The target was Glutaredoxin-1, with this sequence: MTITIYGRDNCSYCKRAVELAKQLKGHGYGDYEYIDITSAGINKETLSNLVGKPVDTIPQIFIHGEHIGGYTEFAALVSTL

The starting binder was an antibody Fv: VH: EVQLVESGGGLVQPGGSLRLSCAASEFTISDYLMSWVRQAPGKGLEWVSVITSYGLTKYADSVKGRFTISRDNSKNTLYLQMNSLRAEDTGVYYCARRKEAYLAYWGQGTLVTVSS VL: DIQMTQSPSSLSASVGDRVTITCQASQDLGPFLNWYQQKPGKAPKLLIFDEGELETGVPSRFSASGSGTDFTFTISSLQPEDIATYYCHQGLGLTNTFGQGTRLEIK

Here is the predicted structure of the unmutated complex.
């Protein structure tokens, strides 16, 4: 299971999402991938296209290629595992 | 213009049931976390329930087991089924769209009165 | 669950005064605390979210600061239209908690 996080520096939600992904590694999930949207040249429009719907927050999280949502939805999903 | 319009409030006796609706416009309700928040007369705000985009639900302890949050994506509408109503459930019920950790958009509210 | 304690419960001040409201959380929230304004008969309105960010259209006289468990909301120069009840709020995770509210009145 691959976790992909789209985020940026100085993003407290992004840091919290990374901490959640690290916790999952020892529990049946693989490493996470972090994509810095500033470095990758990803703006809001591009991120919405990648997600397939309008989004206006970061982070955006994918697990095994499926869009989970932002930090809050990722945290909620993790709490059910 | 994001809009949320609550309806279904009214007068009901203790032990009764009521279903609240929240019609959403200008966005797809299933793409967002949606919440109910209530306010008793002269009192503060109390969070009631949330549903995630993938259907996970949570409830305040005061309503757990009696209230059910749901949605109908074909009607773009959020619901709150309220059963076994008590006098302390009286208040204005707001529907809100959640954006991460905060409630960015609120409806105007619908009044629920639980009285003999 | 996270408990939110808001102070004071009511406050009376004059136009032009600096107004301060505090909020304490039972757990470390990092910088994440939100503030809402509610006028009589109206739905709450988001003023300040997350790390002290102002919502669009909110006057710059409103500000907030804090991290961890202790948070402060400030109106730098009170205006007549600021008569309202103010709530702090946390929404980390799925459950939400509001402070008890602070009713602000003009002397």

Nothing was measured in a lab: every structure was predicted, and every outcome was called by computation. Numbering runs sequentially along each chain, without an antibody scheme. Binder residues carry VH or VL, and all other residues are the target's.

The starting site had a helical patch around S12, Y13 and R16, a loop bearing K53, D56 and T57, and a second helical patch running from Y71 through T72 and E73 to A76. VL met mainly the first patch and VH mainly the other two, with CDR-H3 reaching all three. Each mutant was built on the incumbent, the best design so far, and compared with it.

## Mutant 1

The first swaps were VH K99R in CDR-H3 and VL L92V and G93Y in CDR-L3. The lysine had formed a salt bridge with D56 and rested against T57. The leucine had grazed Y13 and R16, and the glycine T72.

The mutant came out behind in the prediction, and the starting design stayed. No reliable binding arrangement emerged, so there were no new contacts to explain the loss or assign it to one swap.

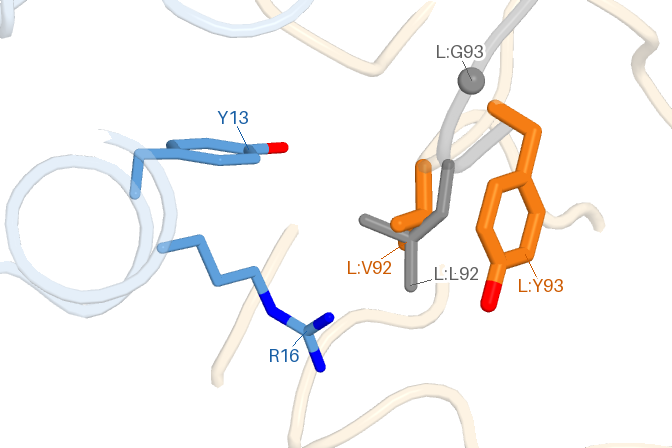
VL L92V and G93Y laid onto the earlier pose near Y13 and R16, with old side chains gray, new ones orange and target residues blue. Only one of the repeated predictions is pictured each time, with dashes for its possible hydrogen bonds; the text counts only contacts that most of the models share.

## Mutant 2

This mutant combined VH Y54R, VH E100N and VL D50I. VH Y54, in CDR-H2, had lain against E73 and L77 and hydrogen-bonded to their backbone. VH E100 had touched Y13, T57, G70 and Y71, with hydrogen bonds to T72 and the backbone of Y71 and T72. VL D50, in CDR-L2, had hydrogen-bonded to Y13.

The prediction put it behind the incumbent, without a trustworthy pose. Isoleucine has no side-chain hydrogen bond to offer, and asparagine is shorter than glutamate and uncharged, so several polar links may have gone together.

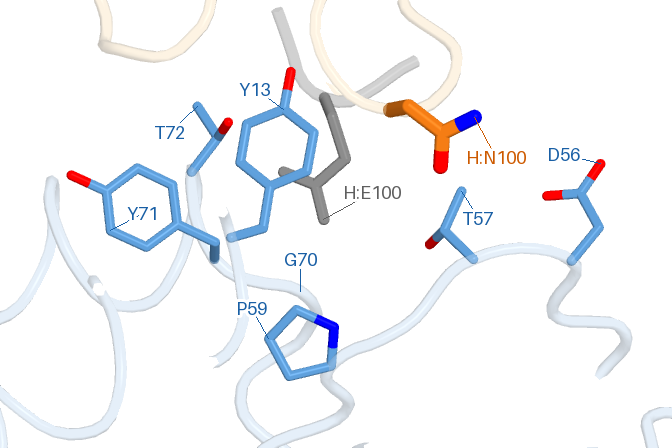
VH E100N laid onto the earlier pose, among Y13, T57, G70, Y71 and T72.

## Mutant 3

Next came VH S53I, K99R and E100K, with VL L29W. The serine had hydrogen-bonded to E73, the lysine had paired with D56, and the glutamate had reached Y13, T57 and the G70 to T72 stretch. The leucine, in CDR-L1, had only brushed R16.

This one came out behind, and its placement was uncertain. Reversing the charge at VH 100 was a plausible cause, since a hydrogen-bond acceptor became a donor, but the other swaps could have contributed.

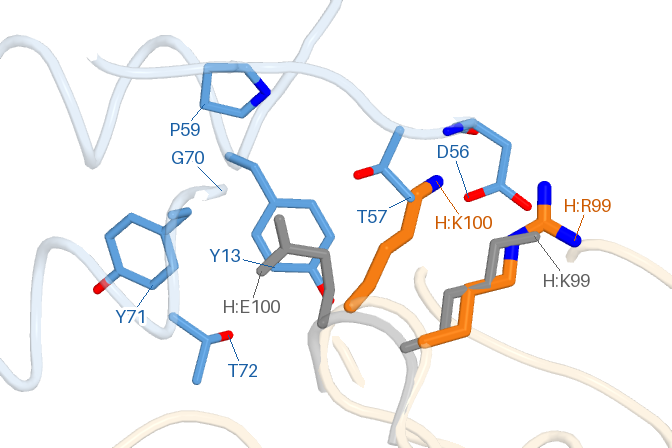
VH E100K and K99R laid onto the earlier pose, beside Y13, D56, T57, Y71 and T72.

## Mutant 4

VH T52F was a single swap in CDR-H2, where threonine had made glancing contact with E73 and A76.

In the prediction it fell behind, with no dependable pose. A phenyl ring may have been too large for a spot so near the target helix, or the loop may have needed the threonine to hold its shape.

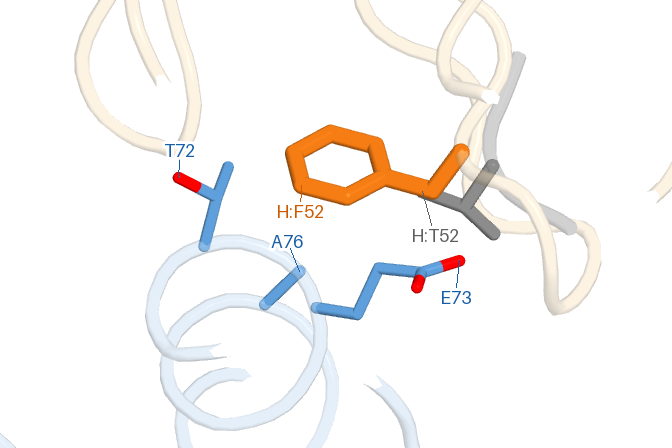
VH T52F laid onto the earlier pose, next to T72, E73 and A76.

## Mutant 5

Here VH Y54W joined VL L29I, F32Y and E51K. The tyrosine had met E73 and L77, and the leucine had grazed R16. VL F32 had sat against S12, Y13 and R16, while VL E51 had hydrogen-bonded to S12.

The incumbent held, as the mutant came out behind and could not be placed with confidence. A lysine at VL 51 would bring positive charge toward the patch bearing R16, although enlarging the aromatic residues might also have mattered.

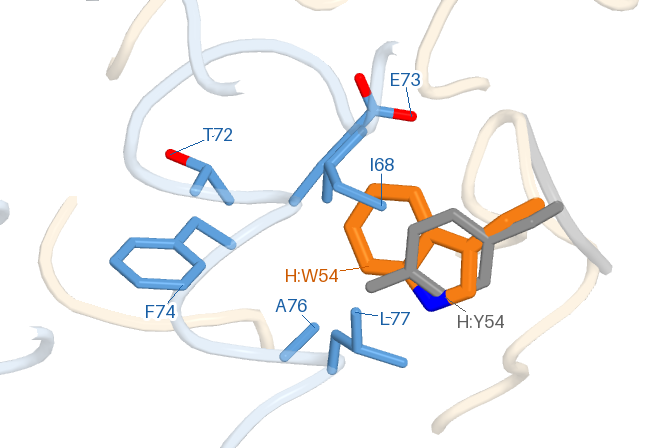
VH Y54W laid onto the earlier pose, near I68, E73, A76 and L77.

## Mutant 6

VH R98K exchanged one positive residue for another in CDR-H3. The arginine had made only faint contact with T72.

The mutant came out ahead in the prediction and became the incumbent. Lysine touched T72 just as lightly, so the contacts did not explain the gain. Its slimmer tip may have fitted more easily within the loop.

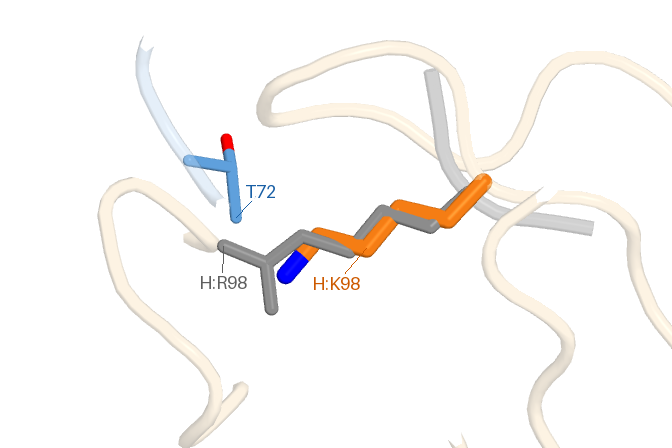
VH R98K beside T72.

## Mutant 7

VH S53A was paired with VL F32L. The serine had hydrogen-bonded to E73, and the phenylalanine had covered S12, Y13 and R16.

The prediction left this mutant far behind, with no credible pose. One swap removed a hydroxyl and the other a flat ring suited to lying against tyrosine and arginine. Either loss could have been responsible.

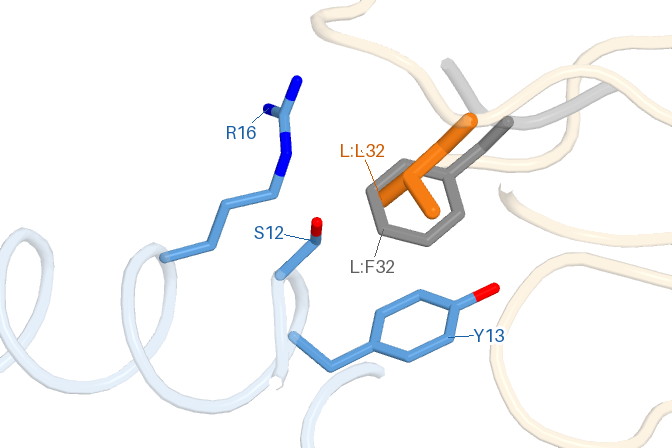
VL F32L with S12, Y13 and R16.

## Mutant 8

The swaps were VH L33I in CDR-H1 and VH K99R. The leucine had rested on T72 and E73, and the lysine had touched T57 and formed a salt bridge with D56.

The pair came out far ahead in the prediction, and both were carried forward. The new residues kept the same partners. Arginine can meet a carboxylate with a broad, flat group, and isoleucine's branch might have steadied its loop, but neither was tested alone. VH K99R had also appeared in mutants 1 and 3, so a losing combination had not ruled it out.

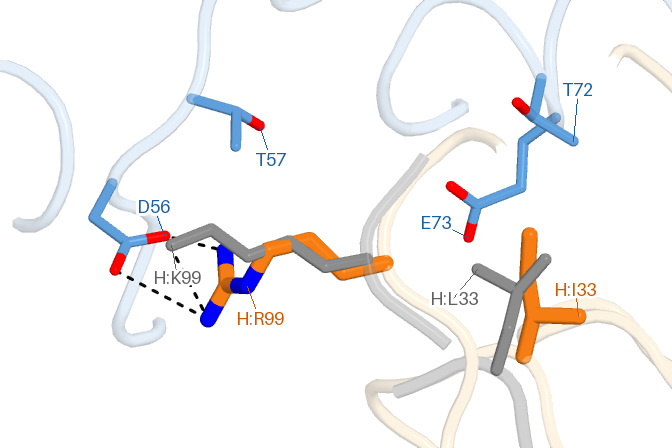
VH K99R and L33I with D56, T57, T72 and E73.

## Mutant 9

This mutant carried VL L29F, L92V and G93Y. In the incumbent, VL L29 had skimmed R16, VL L92 had lain against Y13 and Y71, and VL G93 had just reached T72.

It came out level in the prediction and was not kept. VL F29 had no stable contact, VL V92 retained only Y71, and VL Y93 reached A75 and S79. Elsewhere, VH S53 switched its hydrogen bond from E73 to K53, while VH Y54 met K53 and hydrogen-bonded to H67. VH D31 lost K53, and VH I33 lost T72. Gains and losses apparently balanced.

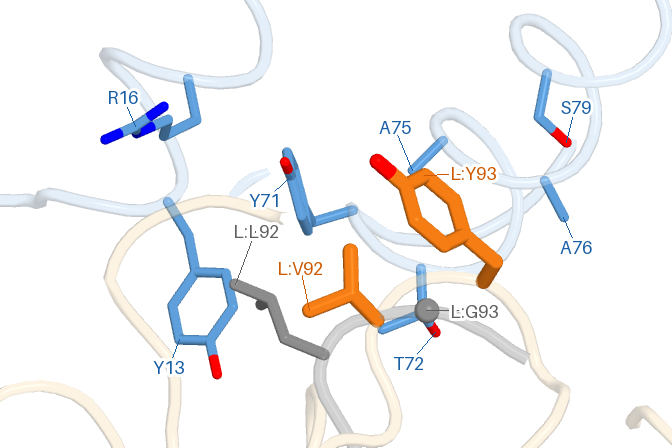
VL L92V and G93Y among Y13, Y71, T72, A75 and S79.

## Mutant 10

VL L92V and G93Y returned, now with VH Y102R in CDR-H3. The leucine had touched Y13 and Y71, the glycine had grazed T72, and the tyrosine had held no lasting target contact.

This combination came out ahead and became the incumbent. VL Y93 lay on A75, whose small side chain plausibly left room for a ring, and VL V92 brushed Y71, T72 and A75. VH S53 again moved from E73 to K53, which VH Y54 also met. VH D31 shifted from K53 to P54, and VH I33 lost T72.

VH R102 had no stable target contact, so any contribution was probably indirect. Since the same VL pair had been part of a loss and a tie, its value seemed to depend on its surroundings.

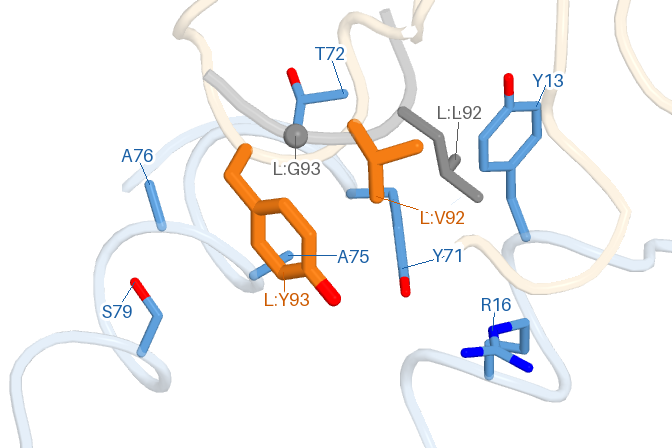
VL L92V and G93Y near Y71, T72, A75, A76 and S79.

## Mutant 11

VH L56I altered a CDR-H2 residue that had begun against A76 and T80 but by now had no persistent contact.

The prediction showed a tie, and the incumbent stayed. Isoleucine found no regular partner either, as might be expected of a similar side chain outside the interface.

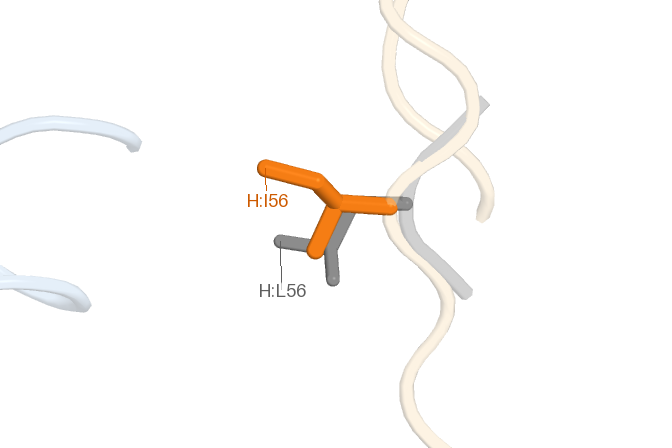
VH L56I, with no target residue close enough to draw.

## Mutant 12

VH S53Q and R99Q were combined with VL D50W. The serine had hydrogen-bonded to K53. The arginine had held D56 through a salt bridge and a bond to its backbone, while touching T57. The aspartate had hydrogen-bonded to Y13.

The mutant came out far behind, lacking any convincing pose. Glutamine could not preserve the charge pair with D56, and tryptophan may have crowded Y13, though the causes could not be separated.

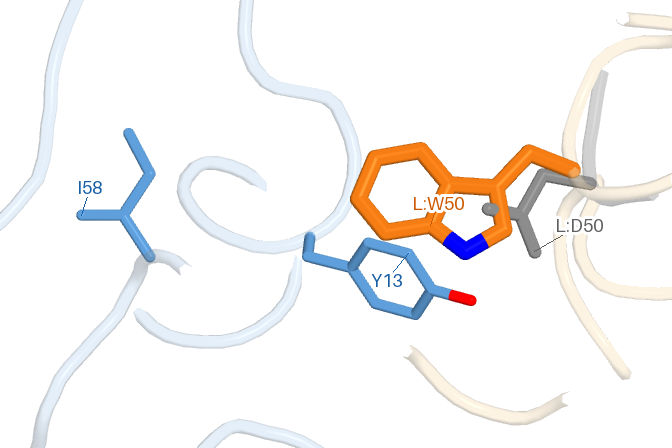
VL D50W laid onto the earlier pose, beside Y13 and I58.

## Mutant 13

VL N96S shortened a CDR-L3 residue that had made no consistent contact with the target.

It finished level with the incumbent in the prediction and was set aside. Serine also stayed clear of the target, suggesting that either small polar residue would serve.

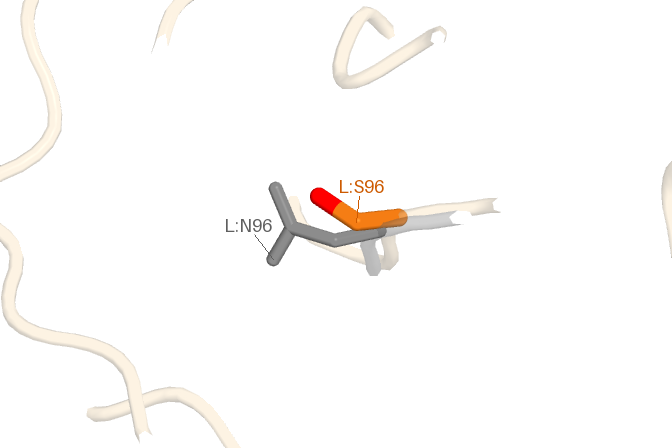
VL N96S, with no target residue within drawing range.

## Mutant 14

VH L56R put a positive charge where leucine had lacked a stable partner.

The predicted result was a draw, leaving the incumbent in place. Arginine formed no lasting contact. With isoleucine and arginine both tolerated, this position probably faced mostly solvent.

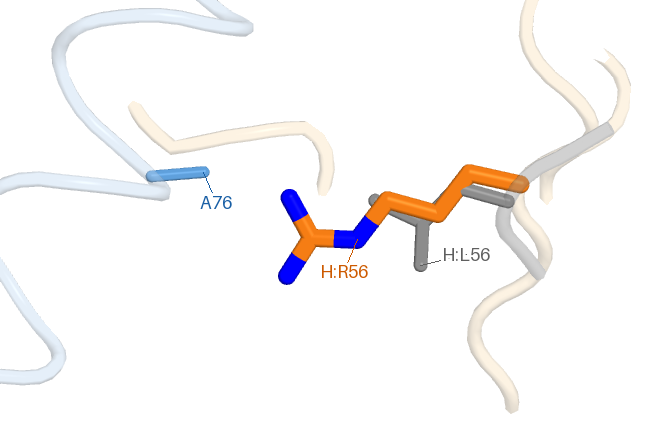
VH L56R near A76.

## Mutant 15

This mutant joined VH E100N to VL D50L. Both acidic residues had rested against Y13, the glutamate also touching T57 and the aspartate hydrogen-bonding to Y13.

It came out far behind in the prediction, and no pose was reliable. As in mutant 2, both carboxylates around Y13 were gone. That suggested the pocket needed its polar partners, without showing which mattered more.

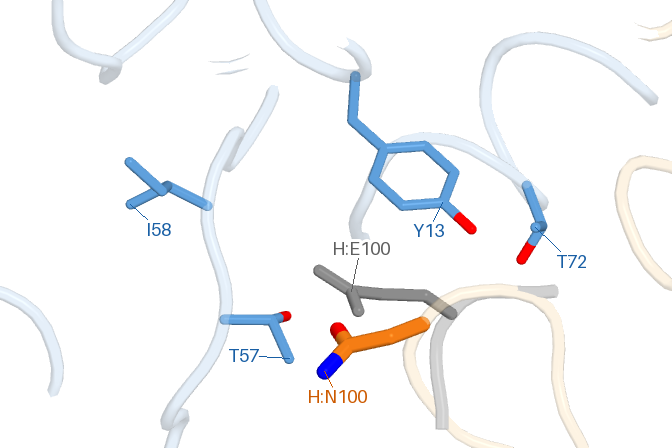
VH E100N laid onto the earlier pose, among Y13, T57, I58 and T72.

## Mutant 16

The swaps were VL D28Y in CDR-L1 and VL E51S in CDR-L2. The aspartate had formed a salt bridge with R16, and the glutamate a hydrogen bond with S12.

The prediction placed the mutant far behind and gave it no secure position. Two negative charges had been removed beside a helix carrying R16, and serine may have been too short to reach S12.

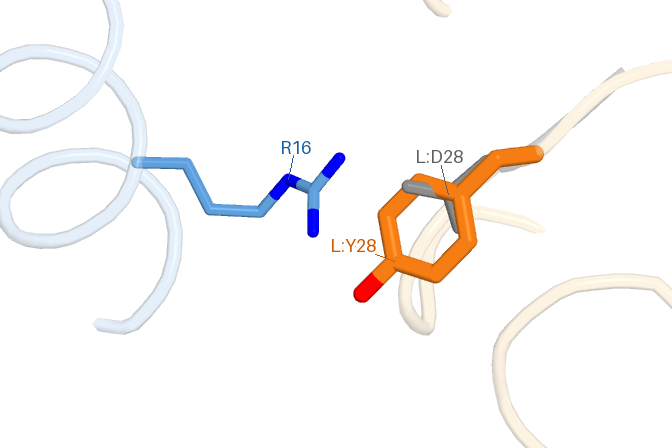
VL D28Y laid onto the earlier pose, next to R16.

## Mutant 17

VH Y54V came with VL D50E and Y93F. VH Y54 had spread across K53, H67 and I68, hydrogen-bonding to H67. VL D50 had bonded to Y13, and VL Y93 had lain on A75.

This mutant came out far behind, its placement unresolved. Valine lacked both the ring and the hydroxyl of VH Y54, a likely cost. Glutamate kept the charge at VL 50, but its extra length may have spoiled the geometry.

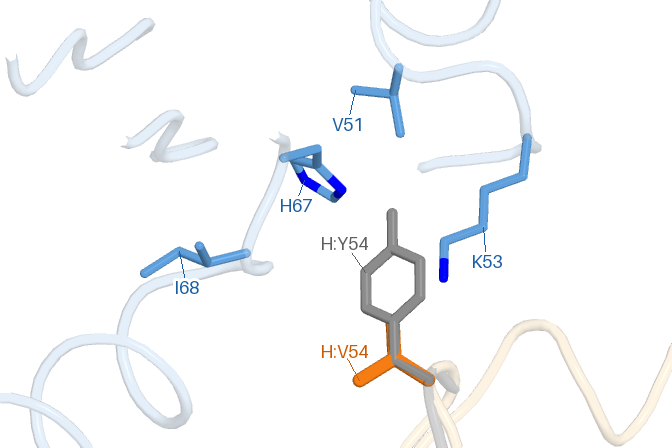
VH Y54V laid onto the earlier pose, with V51, K53, H67 and I68.

## Mutant 18

VH L56I and T57I were combined with VL L29F and N96S. Of the old residues, VL L29 had brushed R16, and the others had no regular target contact.

The mutant came out ahead in the prediction and became the incumbent. VL F29 still only grazed R16, and the other new residues found no stable partners. VL P31 settled against R16, while VL D28 lost its salt bridge there, so that bridge was apparently dispensable.

These contacts did not readily explain the gain. VH L56I and VL N96S had each been neutral alone, which pointed to the other swaps or the combination, perhaps acting through loop shape.

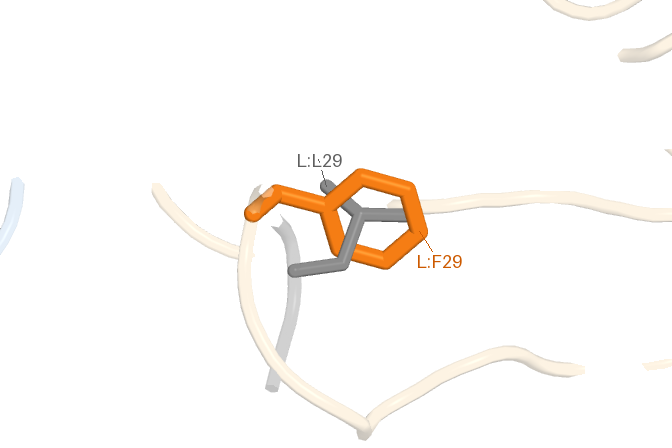
VL L29F, with no target residue near enough to be drawn.

## The design and its target

Mutant 18 was the overall best, far ahead of the start and with a confidently predicted interface. It carried VH L33I, L56I, T57I, R98K, K99R and Y102R, together with VL L29F, L92V, G93Y and N96S.

Its sequences were: VH: EVQLVESGGGLVQPGGSLRLSCAASEFTISDYIMSWVRQAPGKGLEWVSVITSYGIIKYADSVKGRFTISRDNSKNTLYLQMNSLRAEDTGVYYCARKREARLAYWGQGTLVTVSS VL: DIQMTQSPSSLSASVGDRVTITCQASQDFGPFLNWYQQKPGKAPKLLIFDEGELETGVPSRFSASGSGTDFTFTISSLQPEDIATYYCHQGVYLTSTFGQGTRLEIK

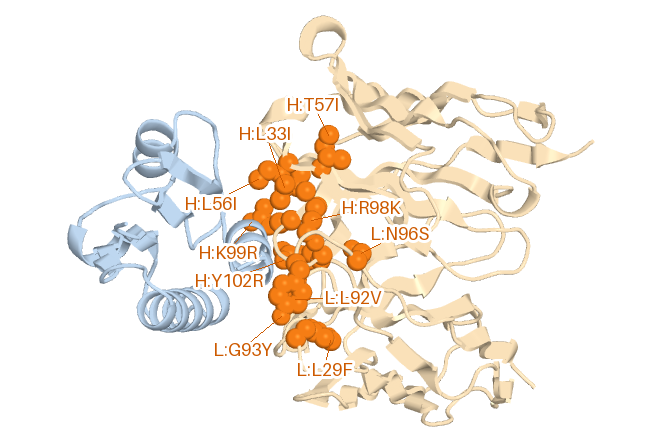
The final complex, with the target pale blue, the binder pale orange and side chains that differ from the start as orange spheres.

Around S12, Y13 and R16, the predictions favored an aromatic ring with acidic neighbors. VL F32 covered all three and reached Y71, VL D50 hydrogen-bonded to Y13, and VL E51 to S12. VH E100 rested against Y13 and T57, and the backbone of VH A101 also bonded to Y13.

At D56 they favored a positive partner, VH R99. Around K53, H67 and I68 they favored a small hydroxyl beside a polar ring, VH S53 and Y54. The helix from T72 to S79 was met largely by hydrophobic and aromatic side chains, VH I33 and VL Y93 and L94, with VH K98 against T72. VH 56 and VL 96 tolerated the swaps tried.

The predictions disfavored a bulky ring at VH 52, and every mutant that altered VH S53, Y54 or E100, or VL F32, D50 or E51, came out behind. Those residues were only changed in combinations, so the evidence against each individual swap was weaker. Overall, the predictions favored preserving that polar and aromatic core, keeping a positive charge opposite D56, and seeking gains through conservative swaps nearby and changes at the rim.